Target, a DP-EP family protein from unclassified Pseudoalteromonas: MTTVDNNQLIKFSVNVTINENDEAVFKYTENGHEVSGGGEVTVPNTHGVYTLDEETLKRGFYFVGAELSGPIVEDFSFKIINGGQSIVVVDSNKNAGDLCLQFIVAIPTIQKYISADPQVRNEPR
Starting design, an antibody Fv with a heavy and a light variable domain: VH: EVQLQQSGPELVKPGASVKMSCKASGYTSTVLIMHWNKQSHGKSLEWIGYIDSTIGRTGYNHKFKGKATLTVDKSSSTAYMDVRTLTSEDSAVYYCGRPYGIDAFYWGQGTTLTVSS VL: DVLMTQTPLSLPVSLGDQASISCRSSQTLLFMEGNYLLEWYLQKPGQSPKLLIYKASNRASGVPDRFSGSGSGTDFTLKISRVEAEDLGVYYCFQNLQLPITFGGGTKLEIK

Computed backbone of the complex, before any changes:
Amino acid sequence: MTTVDNNQLIKFSVNVTINENDEAVFKYTENGHEVSGGGEVTVPNTHGVYTLDEETLKRGFYFVGAELSGPIVEDFSFKIINGGQSIVVVDSNKNAGDLCLQFIVAIPTIQKYISADPQVRNEPR
Amino acid sequence: EVQLQQSGPELVKPGASVKMSCKASGYTSTVLIMHWNKQSHGKSLEWIGYIDSTIGRTGYNHKFKGKATLTVDKSSSTAYMDVRTLTSEDSAVYYCGRPYGIDAFYWGQGTTLTVSS
Amino acid sequence: DVLMTQTPLSLPVSLGDQASISCRSSQTLLFMEGNYLLEWYLQKPGQSPKLLIYKASNRASGVPDRFSGSGSGTDFTLKISRVEAEDLGVYYCFQNLQLPITFGGGTKLEIK
């Protein structure tokens, strides 16, 4: 029996800090290297798994959702897993275009912060 | 403006349970995080725990694990606290509170619980 | 758990006096970028606590400027420059840096 796995899975580690203006700064790493957290998607049903790093979790952050904006929002959905430690973003990649993906995190005693990124571009093939 | 309306005072017998409520008005589509605190007569406050309505996440003070259970009905913006196996030590005023960004907690008016035989 | 120690437990004053209340934590309350997650509340009899100061030194909206907060690290102070009758009650500090949230034991500000 042969199984073909045509889902693309990309895993990011997420670090959240608060700058001097009380704004959240999100940094993304993949395989130990800082990346944009987004990029060009060419594979249908691409899954991005964003997981808060240990330092961020110690600060009390957890994911509570995302805001999606741009022409291709209908290609995207998300699910929060592991008690808010990770957010899974599913991109069907049906429509060409760009999207801004803004994550929302909270700390129980403070409420929430929102990211400025990442940017995603769909290029269906 | 957010306001928190708590349920009325309770007089209950030892061994019973009580479920009290805290309804937020002025709610938007933002995350609802609700904290609960206990204040025994003449004493300081003790934090019981919190619940986040978005993902059902809770955290409890070790002292209240198994004593208090926090739930939320997101559609009505109402948080609940169930306190079980009541003793006279549970007699207190119970406050709900909601963080509003980094600036403040909004506090309910308190629910007085009296446990008396 | 972060232990919060508040002194004095009772502070008798005359109206118009300056009052000073101390709060010490068992560990630093530094969050990030110089933010100390320490709040001061006033509780009058039969009422819920009312916020006075957040992040150690920021006055909440509608709080008179005779109230000021200061401090850093583990040592924090609330000052009232000229005590008025409406200022009487029990003052609490609390930290919301980490769970469990913990409160000081309170300081009763009362007439001499």
């Amino acid at each position: 029996m042969t199984t073909v796995d045509n889902n693309q899975l990309i895993k990011f580690s997420v670090n959240v800090t608060i700058n001097e203006n009380d704004e959240a700064v999100f940094k993304y790493t993949e395989n130990g290297h800082e990346v944009s957290g987004g990029g060009e998607v060419t594979v249908p049903n691409t899954h991005g798994v964003y997981t808060l790093d240990e330092e961020t979790l110690k600060r009390g952050f957890y994911f509570v959702g995302a805001e999606l904006s741009g022409p291709i929002v209908e290609d995207f959905s998300f699910k929060i897993i592991n008690g808010g430690q990770s957010i899974v973003v599913v991109d069907s990649n049906k429509n060409a275009g760009d999207l801004c993906l803004q994550f929302i995190v909270a700390i129980p005693t403070i409420q929430k912060y929102i990211s400025a990124d990442p940017q995603v571009r769909n290029e269906p093939r | 403006e957010v306001q928190l309306q708590q349920s009325g005072p309770e007089l209950v017998k030892p061994g019973a349970s009580v479920k009290m409520s805290c309804k937020a008005s002025g709610y938007t589509s933002t995350v609802l995080i609700m904290h609960w605190n206990k204040q025994s007569h003449g004493k300081s406050l003790e934090w019981i725990g919190y619940i986040d309505s978005t993902i059902g996440r809770t955290g409890y003070n070790h002292k209240f694990k198994g004593k208090a259970t926090l739930t939320v009905d997101k559609s009505s913006s109402t948080a609940y606290m169930d306190v079980r196996t009541l003793t006279s030590e549970d007699s207190a005023v119970y406050y709900c509170g909601r963080p509003y960004g980094i600036d403040a907690f909004y506090w309910g008016q308190g629910t007085t619980l009296t446990v008396s035989s | 758990d972060v232990l919060m120690t508040q002194t004095p437990l009772s502070l008798p004053v005359s109206l118009g006096d300056q009052a000073s209340i101390s709060c010490r934590s068992s560990q630093t309350l530094l969050f990030m970028e110089g933010n100390y997650l320490l709040e001061w509340y006033l509780q009058k009899p039969g009422q819920s606590p009312k916020l006075l100061i957040y992040k150690a030194s920021n006055r909440a909206s509608g709080v008179p400027d005779r109230f000021s907060g200061s401090g850093s690290g583990t040592d924090f102070t609330l000052k009232i420059s000229r005590v008025e009758a409406e200022d009487l009650g029990v003052y609490y500090c609390f930290q919301n840096l980490q769970l469990p949230i913990t409160f000081g034991g309170g300081t009763k500000l009362e007439i001499k």

Both the structures and the binding outcomes on this page were computed, by scoring interfaces that a model had generated; nothing here was measured. Residues are numbered sequentially along each chain as shown, not by an antibody scheme. Each variant was built on the current lead, which at first was the starting design.

The heavy Arg57→Ile + light Met32→Ile variant was thought to leave this binder far less able to bind the target, so the lead stayed as it was. In the lead, heavy Arg57, in the second heavy loop, lay along the target's Tyr62, a strand residue. Light Met32, in the first light loop, covered the target's Thr17, Ile18 and Arg59. With both swaps the model found no placement it could trust, so the new contacts could not be read. Replacing a long, charged arginine with a shorter greasy side chain may have cost the hold on Tyr62, but the two swaps were not separated.

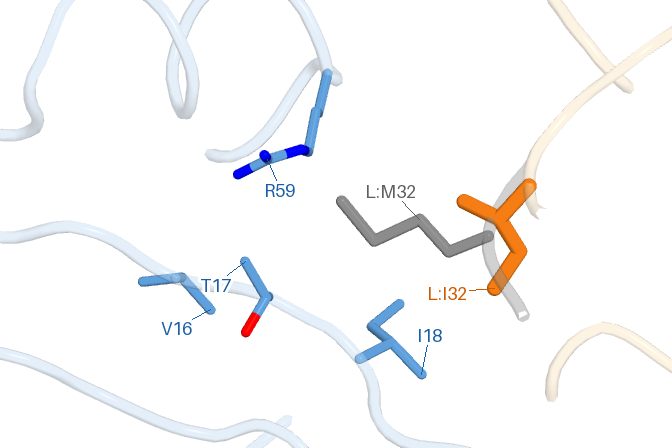
Close-up of light Met32→Ile near target residues Val16, Thr17, Ile18 and Arg59, with the old side chain in gray, the new one in orange and the target in blue. In every panel, a dashed line is a polar contact in that particular model; some don't hold up in repeat predictions, and the text doesn't count them.

With heavy Tyr50→Asn + heavy Arg57→Leu in place, predicted binding fell sharply, and the lead was kept. Both residues belong to the second heavy loop. Tyr50 had rested its ring on the target's Pro108, in a loop, while Arg57 lay against Tyr62. No reliable pose came back for the pair. Asparagine is smaller than tyrosine and has no aromatic ring, so it probably offered Pro108 a poorer surface. How much of the fall belonged to Arg57→Leu could not be told.

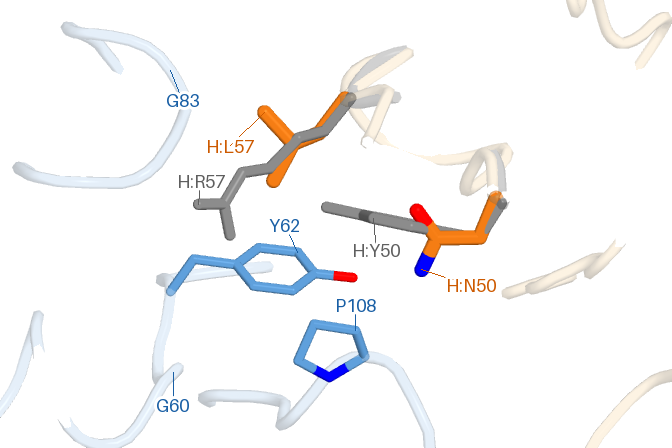
Close-up of heavy Tyr50→Asn and heavy Arg57→Leu near target residues Gly60, Tyr62, Gly83 and Pro108.

The heavy His35→Ile + heavy Ile55→Met variant was predicted to lose a great deal of affinity for the target, and neither swap was carried forward. His35, in the first heavy loop, had used its side chain to hydrogen-bond to the backbone of the target's Pro108. Ile55, in the second, sat against Tyr62 and Ile80. The variant's pose was too uncertain to show what replaced these contacts. An isoleucine side chain cannot hydrogen-bond, so the link to Pro108 was likely lost. Methionine at 55 is still greasy, and its share of the blame stayed open.

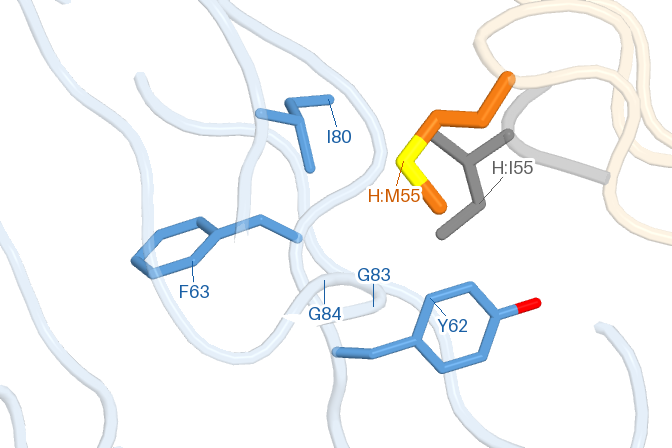
Close-up of heavy Ile55→Met near target residues Tyr62, Phe63, Ile80, Gly83 and Gly84.

Our model suggested that heavy Phe105→Trp + light Phe31→Trp strongly hindered recognition of the target, so the lead did not change. Heavy Phe105, in the third heavy loop, had no lasting contact with the target. Light Phe31, in the first light loop, was nestled among the target's Ile18, Ile107 and Ile110, a greasy patch. The modelled complex was again unreliable. Tryptophan is also aromatic but bulkier, and may have been too large for the space phenylalanine had filled.

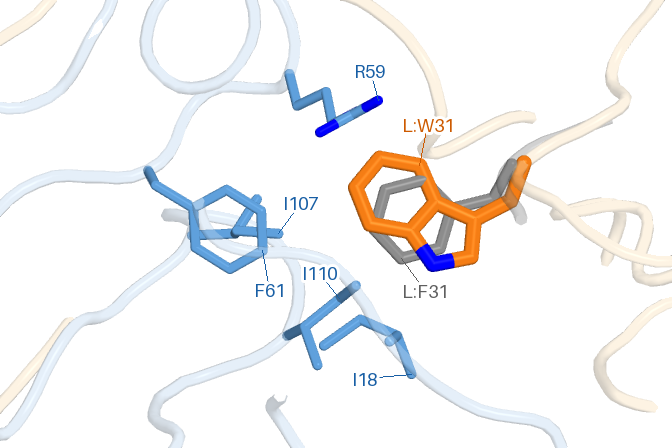
Close-up of light Phe31→Trp, with the variant laid onto the earlier design's pose, near target residues Ile18, Arg59, Phe61, Ile107 and Ile110.

Put simply, heavy Tyr100→His + light Phe31→Trp was predicted to make this binder stick to the target far less tightly, and the lead held its place. Here the same light-chain swap came with a different partner. Heavy Tyr100, in the third heavy loop, had only grazed the target's Gln111, so there was little contact to lose there. Light Phe31 had much more at stake, in its patch of isoleucines. With no dependable pose, the contacts could not settle the matter, though the bulk of tryptophan remained a reasonable suspect.

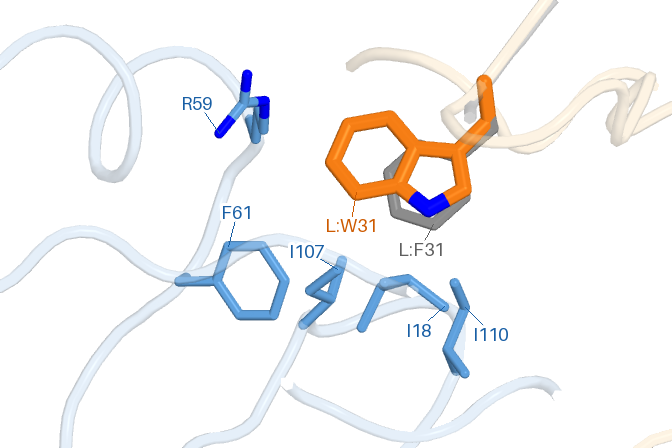
Close-up of light Phe31→Trp, with the variant laid onto the earlier design's pose, near target residues Ile18, Arg59, Phe61, Ile107 and Ile110.

The light Phe31→Ile + light Asn96→Ser variant was thought to leave this binder less able to bind the target, and the lead was retained. This time the pose was readable. Ile31 still met the target's Ile110 but had let go of Ile18 and Ile107, as might be expected of a smaller side chain without a ring. Ser96, in the third light loop, kept both the backbone hydrogen bond to Thr109 and the contact with that residue. Light Met32 lost its hold on Thr17 and Arg59. Heavy Pro99 and Gly101 gained contacts with Ile110, and heavy Phe105 gained one with Thr109, but these did not make up the predicted loss.

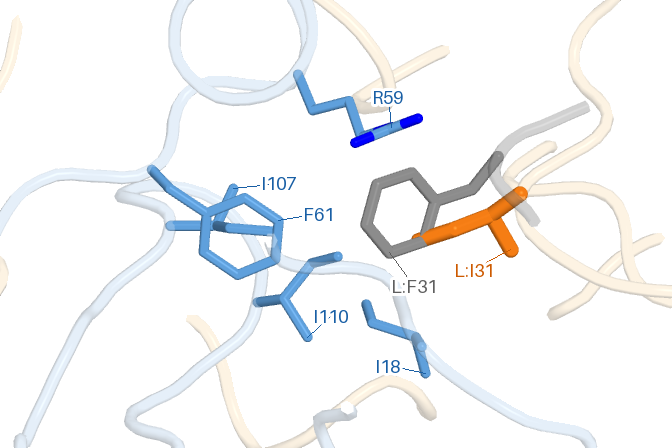
Close-up of light Phe31→Ile near target residues Ile18, Arg59, Phe61, Ile107 and Ile110.

With heavy Pro99→Thr + light Met32→Ser in place, predicted binding dropped steeply, and the lead was unchanged. Heavy Pro99, in the third heavy loop, had made only slight contact with the target's Thr109. Light Met32 had covered Thr17, Ile18 and Arg59, and a short, polar serine could hardly cover as much. That may have contributed, but the model gave no trustworthy pose, and the two swaps came together.

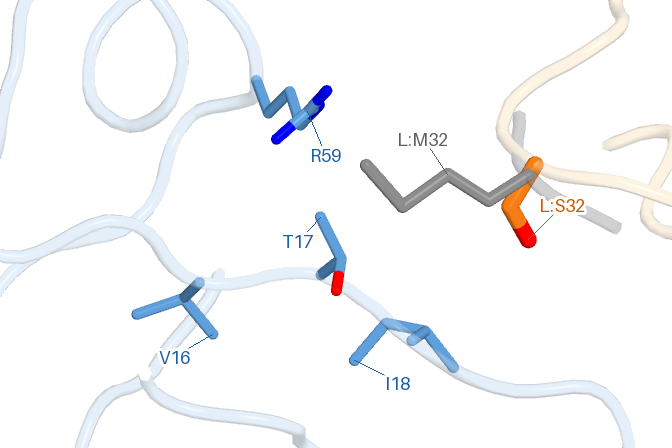
Close-up of light Met32→Ser, with the variant laid onto the earlier design's pose, near target residues Val16, Thr17, Ile18 and Arg59.

The light Met32→Gly + light Asn96→Arg variant was predicted to gain affinity for the target, and it became the current lead. Gly32 gave up nearly everything methionine had touched, keeping only a faint contact with Ile18. Arg96 kept the backbone hydrogen bond to the target's Thr109 and added a second one, from its side chain to the backbone of Thr109. That extra bond was a likely source of the gain, since arginine is long and rich in hydrogen-bonding groups. Heavy Pro99 also settled against Ile110, and heavy Gly101 paired with Ile110 backbone to backbone. Light Glu33 now sat near the target's Glu20, negative beside negative.

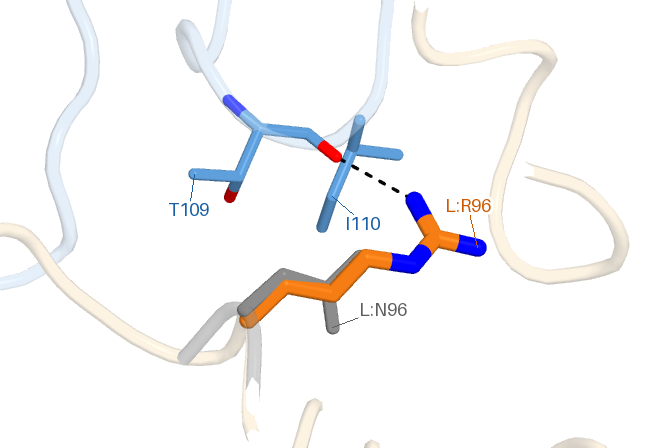
Close-up of light Asn96→Arg near target residues Thr109 and Ile110.

Our model suggested that heavy Ile33→Tyr + light Phe31→Tyr badly hindered recognition of the target, so neither swap was kept. On paper the contacts looked rich. Heavy Tyr33, in the first heavy loop, hydrogen-bonded to the target's Tyr62 and touched Ala106, Pro108, Gln111 and Lys112, where isoleucine had met only Pro108. Light Tyr31 hydrogen-bonded to Tyr113 and kept Ile18 and Ile110, but lost Ile107. These contacts do not explain so large a predicted loss.

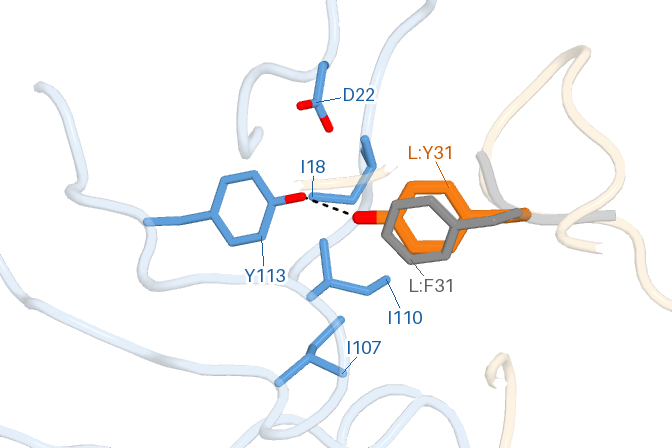
Close-up of light Phe31→Tyr near target residues Ile18, Asp22, Ile107, Ile110 and Tyr113.

Put simply, heavy His35→Asn + heavy Tyr100→Val was predicted to make this binder stick to the target about as before, and the lead was left alone. Asn35 kept the side-chain hydrogen bond to the backbone of the target's Pro108, though it no longer lay against Pro108 and Thr109 as histidine had. Keeping that bond may be why so little changed. Residue 100 only skimmed Ile110 and Gln111, whether it was tyrosine or valine.

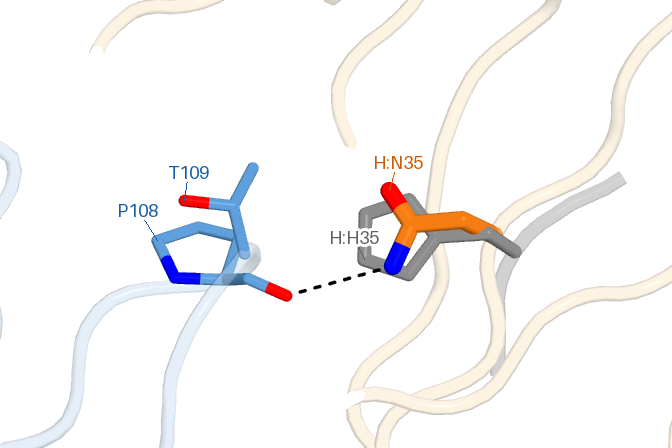
Close-up of heavy His35→Asn near target residues Pro108 and Thr109.

The heavy Gly101→Pro + light Glu33→Leu variant was thought to leave this binder less able to bind the target, and the lead stood. Pro101 lost the backbone-to-backbone hydrogen bond with the target's Ile110 and merely grazed Gln111. Proline has no backbone N–H, which limits such pairing and may account for part of the loss. Leu33 removed the clash of charge with Glu20 but also let go of Asn19. Light Lys55 formed a new salt bridge with the target's Asp22, yet the predicted result was still worse.

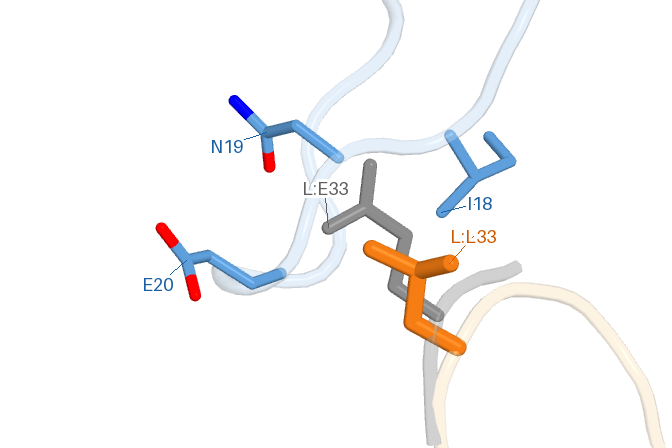
Close-up of light Glu33→Leu near target residues Ile18, Asn19 and Glu20.

With heavy Asp52→Val + heavy Ile55→Tyr in place, predicted binding fell, and the lead was not replaced. Asp52, in the second heavy loop, had both touched the target's Tyr62 and hydrogen-bonded to it; Val52 cannot form such a bond and turned to Val64 instead. Tyr55 gained a side-chain hydrogen bond to the backbone of Phe63 and kept Val64 and Ile80, but lost Tyr62. Nearby, heavy Thr54 and Arg57 picked up hydrogen bonds, to the backbone of Val64 and to Tyr62. Light Glu33 and Leu99 lost their contacts. The missing Asp52 bond was a plausible cause, though not an isolated one.

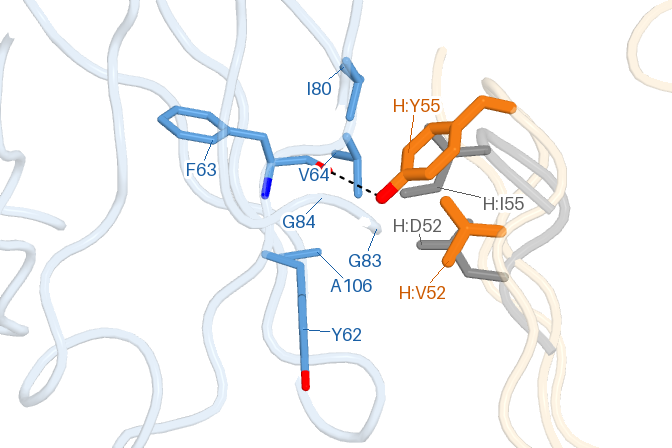
Close-up of heavy Asp52→Val and heavy Ile55→Tyr near target residues Tyr62, Phe63, Val64, Ile80, Gly83, Gly84 and Ala106.

The heavy Gly56→Asn + light Glu33→Lys variant was predicted to gain affinity for the target, and both swaps passed into the current lead. Heavy residue 56, in the second heavy loop, had no lasting contact with the target before or after. Lys33 stayed against the target's Asn19 and Glu20, as glutamate had, but put a positive charge beside Glu20 in place of a negative one. Relief of that repulsion probably helped, although a hidden contribution from Asn56 could not be excluded.

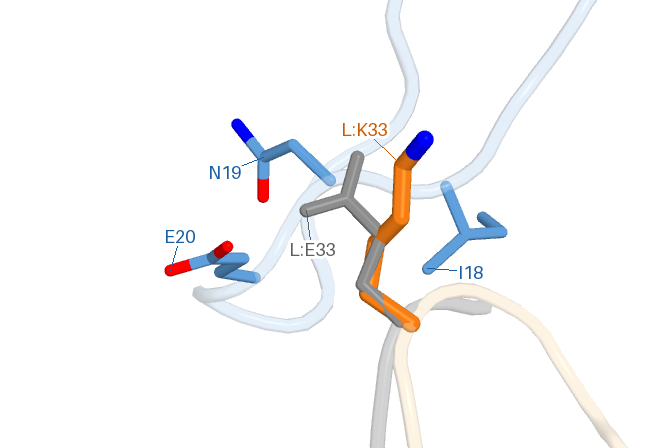
Close-up of light Glu33→Lys near target residues Ile18, Asn19 and Glu20.

Our model suggested that heavy Ile102→Phe + light Lys33→Arg severely hindered recognition of the target, so the lead kept Ile102 and Lys33. Phe102, in the third heavy loop, touched the same target residues as isoleucine had, Asp22 and Ile110. Arg33 formed a salt bridge with Glu20 but lost Asn19. Nothing in these contacts accounts for such a large predicted drop. The greater bulk of phenylalanine may have strained the fit, but that is a guess.

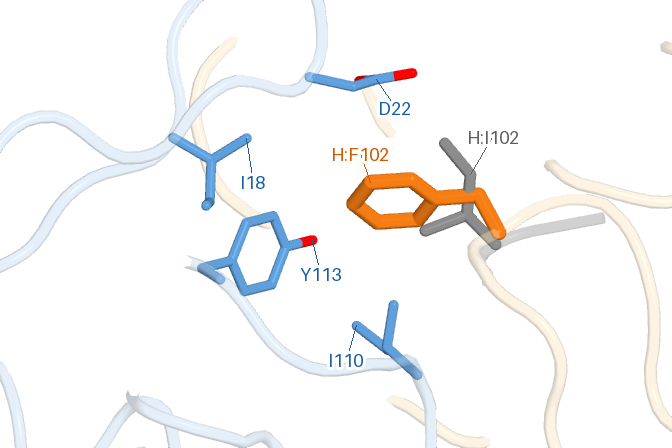
Close-up of heavy Ile102→Phe near target residues Ile18, Asp22, Ile110 and Tyr113.

Put simply, heavy Leu32→Ile + light Ile101→Val was predicted to make this binder stick to the target much as before, and the lead was not updated. Heavy residue 32, in the first heavy loop, went from no lasting contact to a glancing one with the target's Lys112. Light Val101, in the third light loop, still lay against Thr109. Both swaps exchanged one greasy side chain for a similar one, which fits the small effect. Heavy His35 also regained its contact with Pro108.

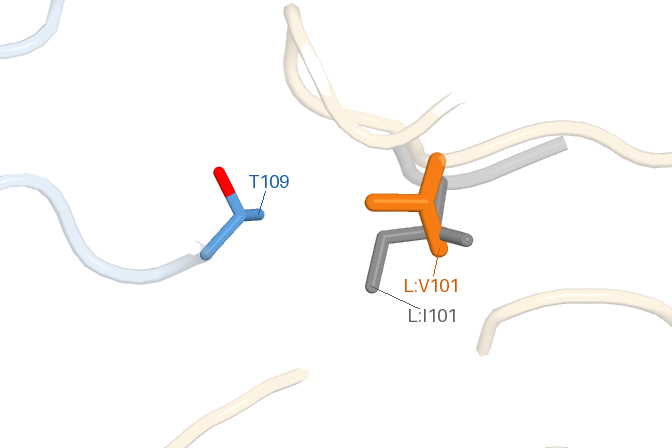
Close-up of light Ile101→Val near target residue Thr109.

The heavy Val31→Asp + heavy Leu32→Gly variant was thought to leave this binder better able to bind the target, and it became the new lead. Neither original residue, both in the first heavy loop, had a lasting contact. Asp31 gained a hydrogen bond from its backbone to the target's Lys112, and its negative side chain may also have suited that positive residue. Gly32 made no lasting contact, and heavy Thr54 lost its touch on Val64. The credit belongs to the pair, since neither swap was tried alone.

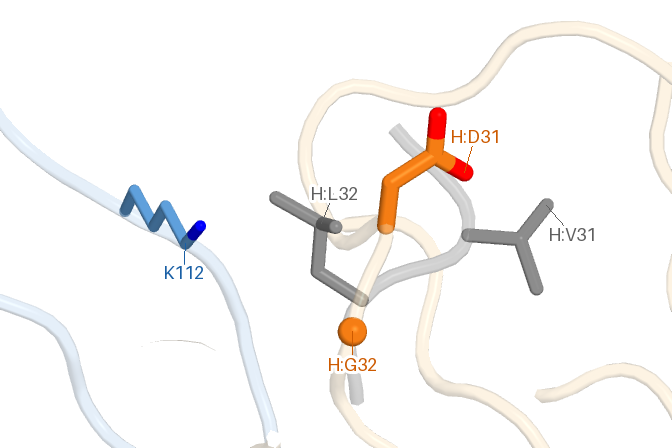
Close-up of heavy Val31→Asp and heavy Leu32→Gly near target residue Lys112.

That was the last variant, and its design was the best overall, predicted to bind far better than the start. It carries heavy Val31→Asp, Leu32→Gly and Gly56→Asn, and light Met32→Gly, Glu33→Lys and Asn96→Arg.

Final design: VH: EVQLQQSGPELVKPGASVKMSCKASGYTSTDGIMHWNKQSHGKSLEWIGYIDSTINRTGYNHKFKGKATLTVDKSSSTAYMDVRTLTSEDSAVYYCGRPYGIDAFYWGQGTTLTVSS VL: DVLMTQTPLSLPVSLGDQASISCRSSQTLLFGKGNYLLEWYLQKPGQSPKLLIYKASNRASGVPDRFSGSGSGTDFTLKISRVEAEDLGVYYCFQRLQLPITFGGGTKLEIK

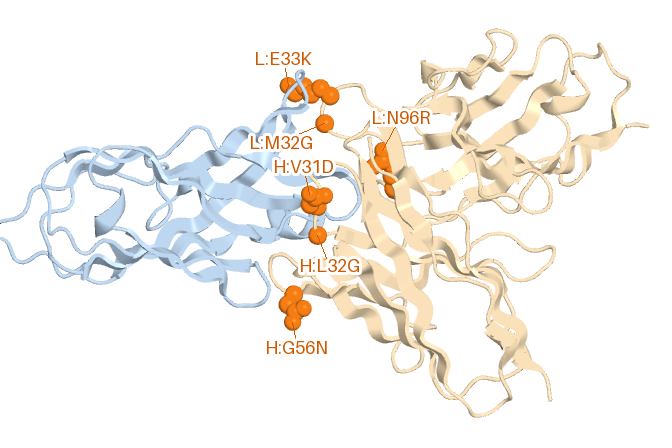
The whole final complex, with the target in pale blue, the binder in pale orange and the side chains that differ from the start as orange spheres.

Taken together, the predictions favored a binder that grips the target's Pro108–Lys112 stretch from both chains, with the second heavy loop reaching over to Tyr62, Val64 and Ile80. Light position 31 favored phenylalanine among the target's isoleucines: tryptophan, isoleucine and tyrosine all appeared in weaker variants, though always with a partner swap. Light position 96 favored arginine, which can bond to the backbone of Thr109. Light position 33, facing Glu20, favored lysine over glutamate; arginine and leucine there came only in losing pairs.

On the heavy chain, position 35 seemed to need a side chain that can hydrogen-bond to the backbone of Pro108, as histidine and asparagine both did. The predictions also favored keeping Tyr50 against Pro108, Asp52 and Arg57 at Tyr62, Ile55 over the greasy strand residues, and Gly101 free to pair with Ile110. Aspartate at 31, with glycine at 32, suited the region of Lys112.

The things to avoid were negative charge beside Glu20, greasy replacements for Arg57 or Asp52, and extra bulk at light position 31. Light position 32 is a caution: isoleucine and serine sat in losing pairs and glycine in a winning one, so its own effect is unknown. Added contacts alone were a poor guide, as the paired tyrosines at heavy 33 and light 31 showed.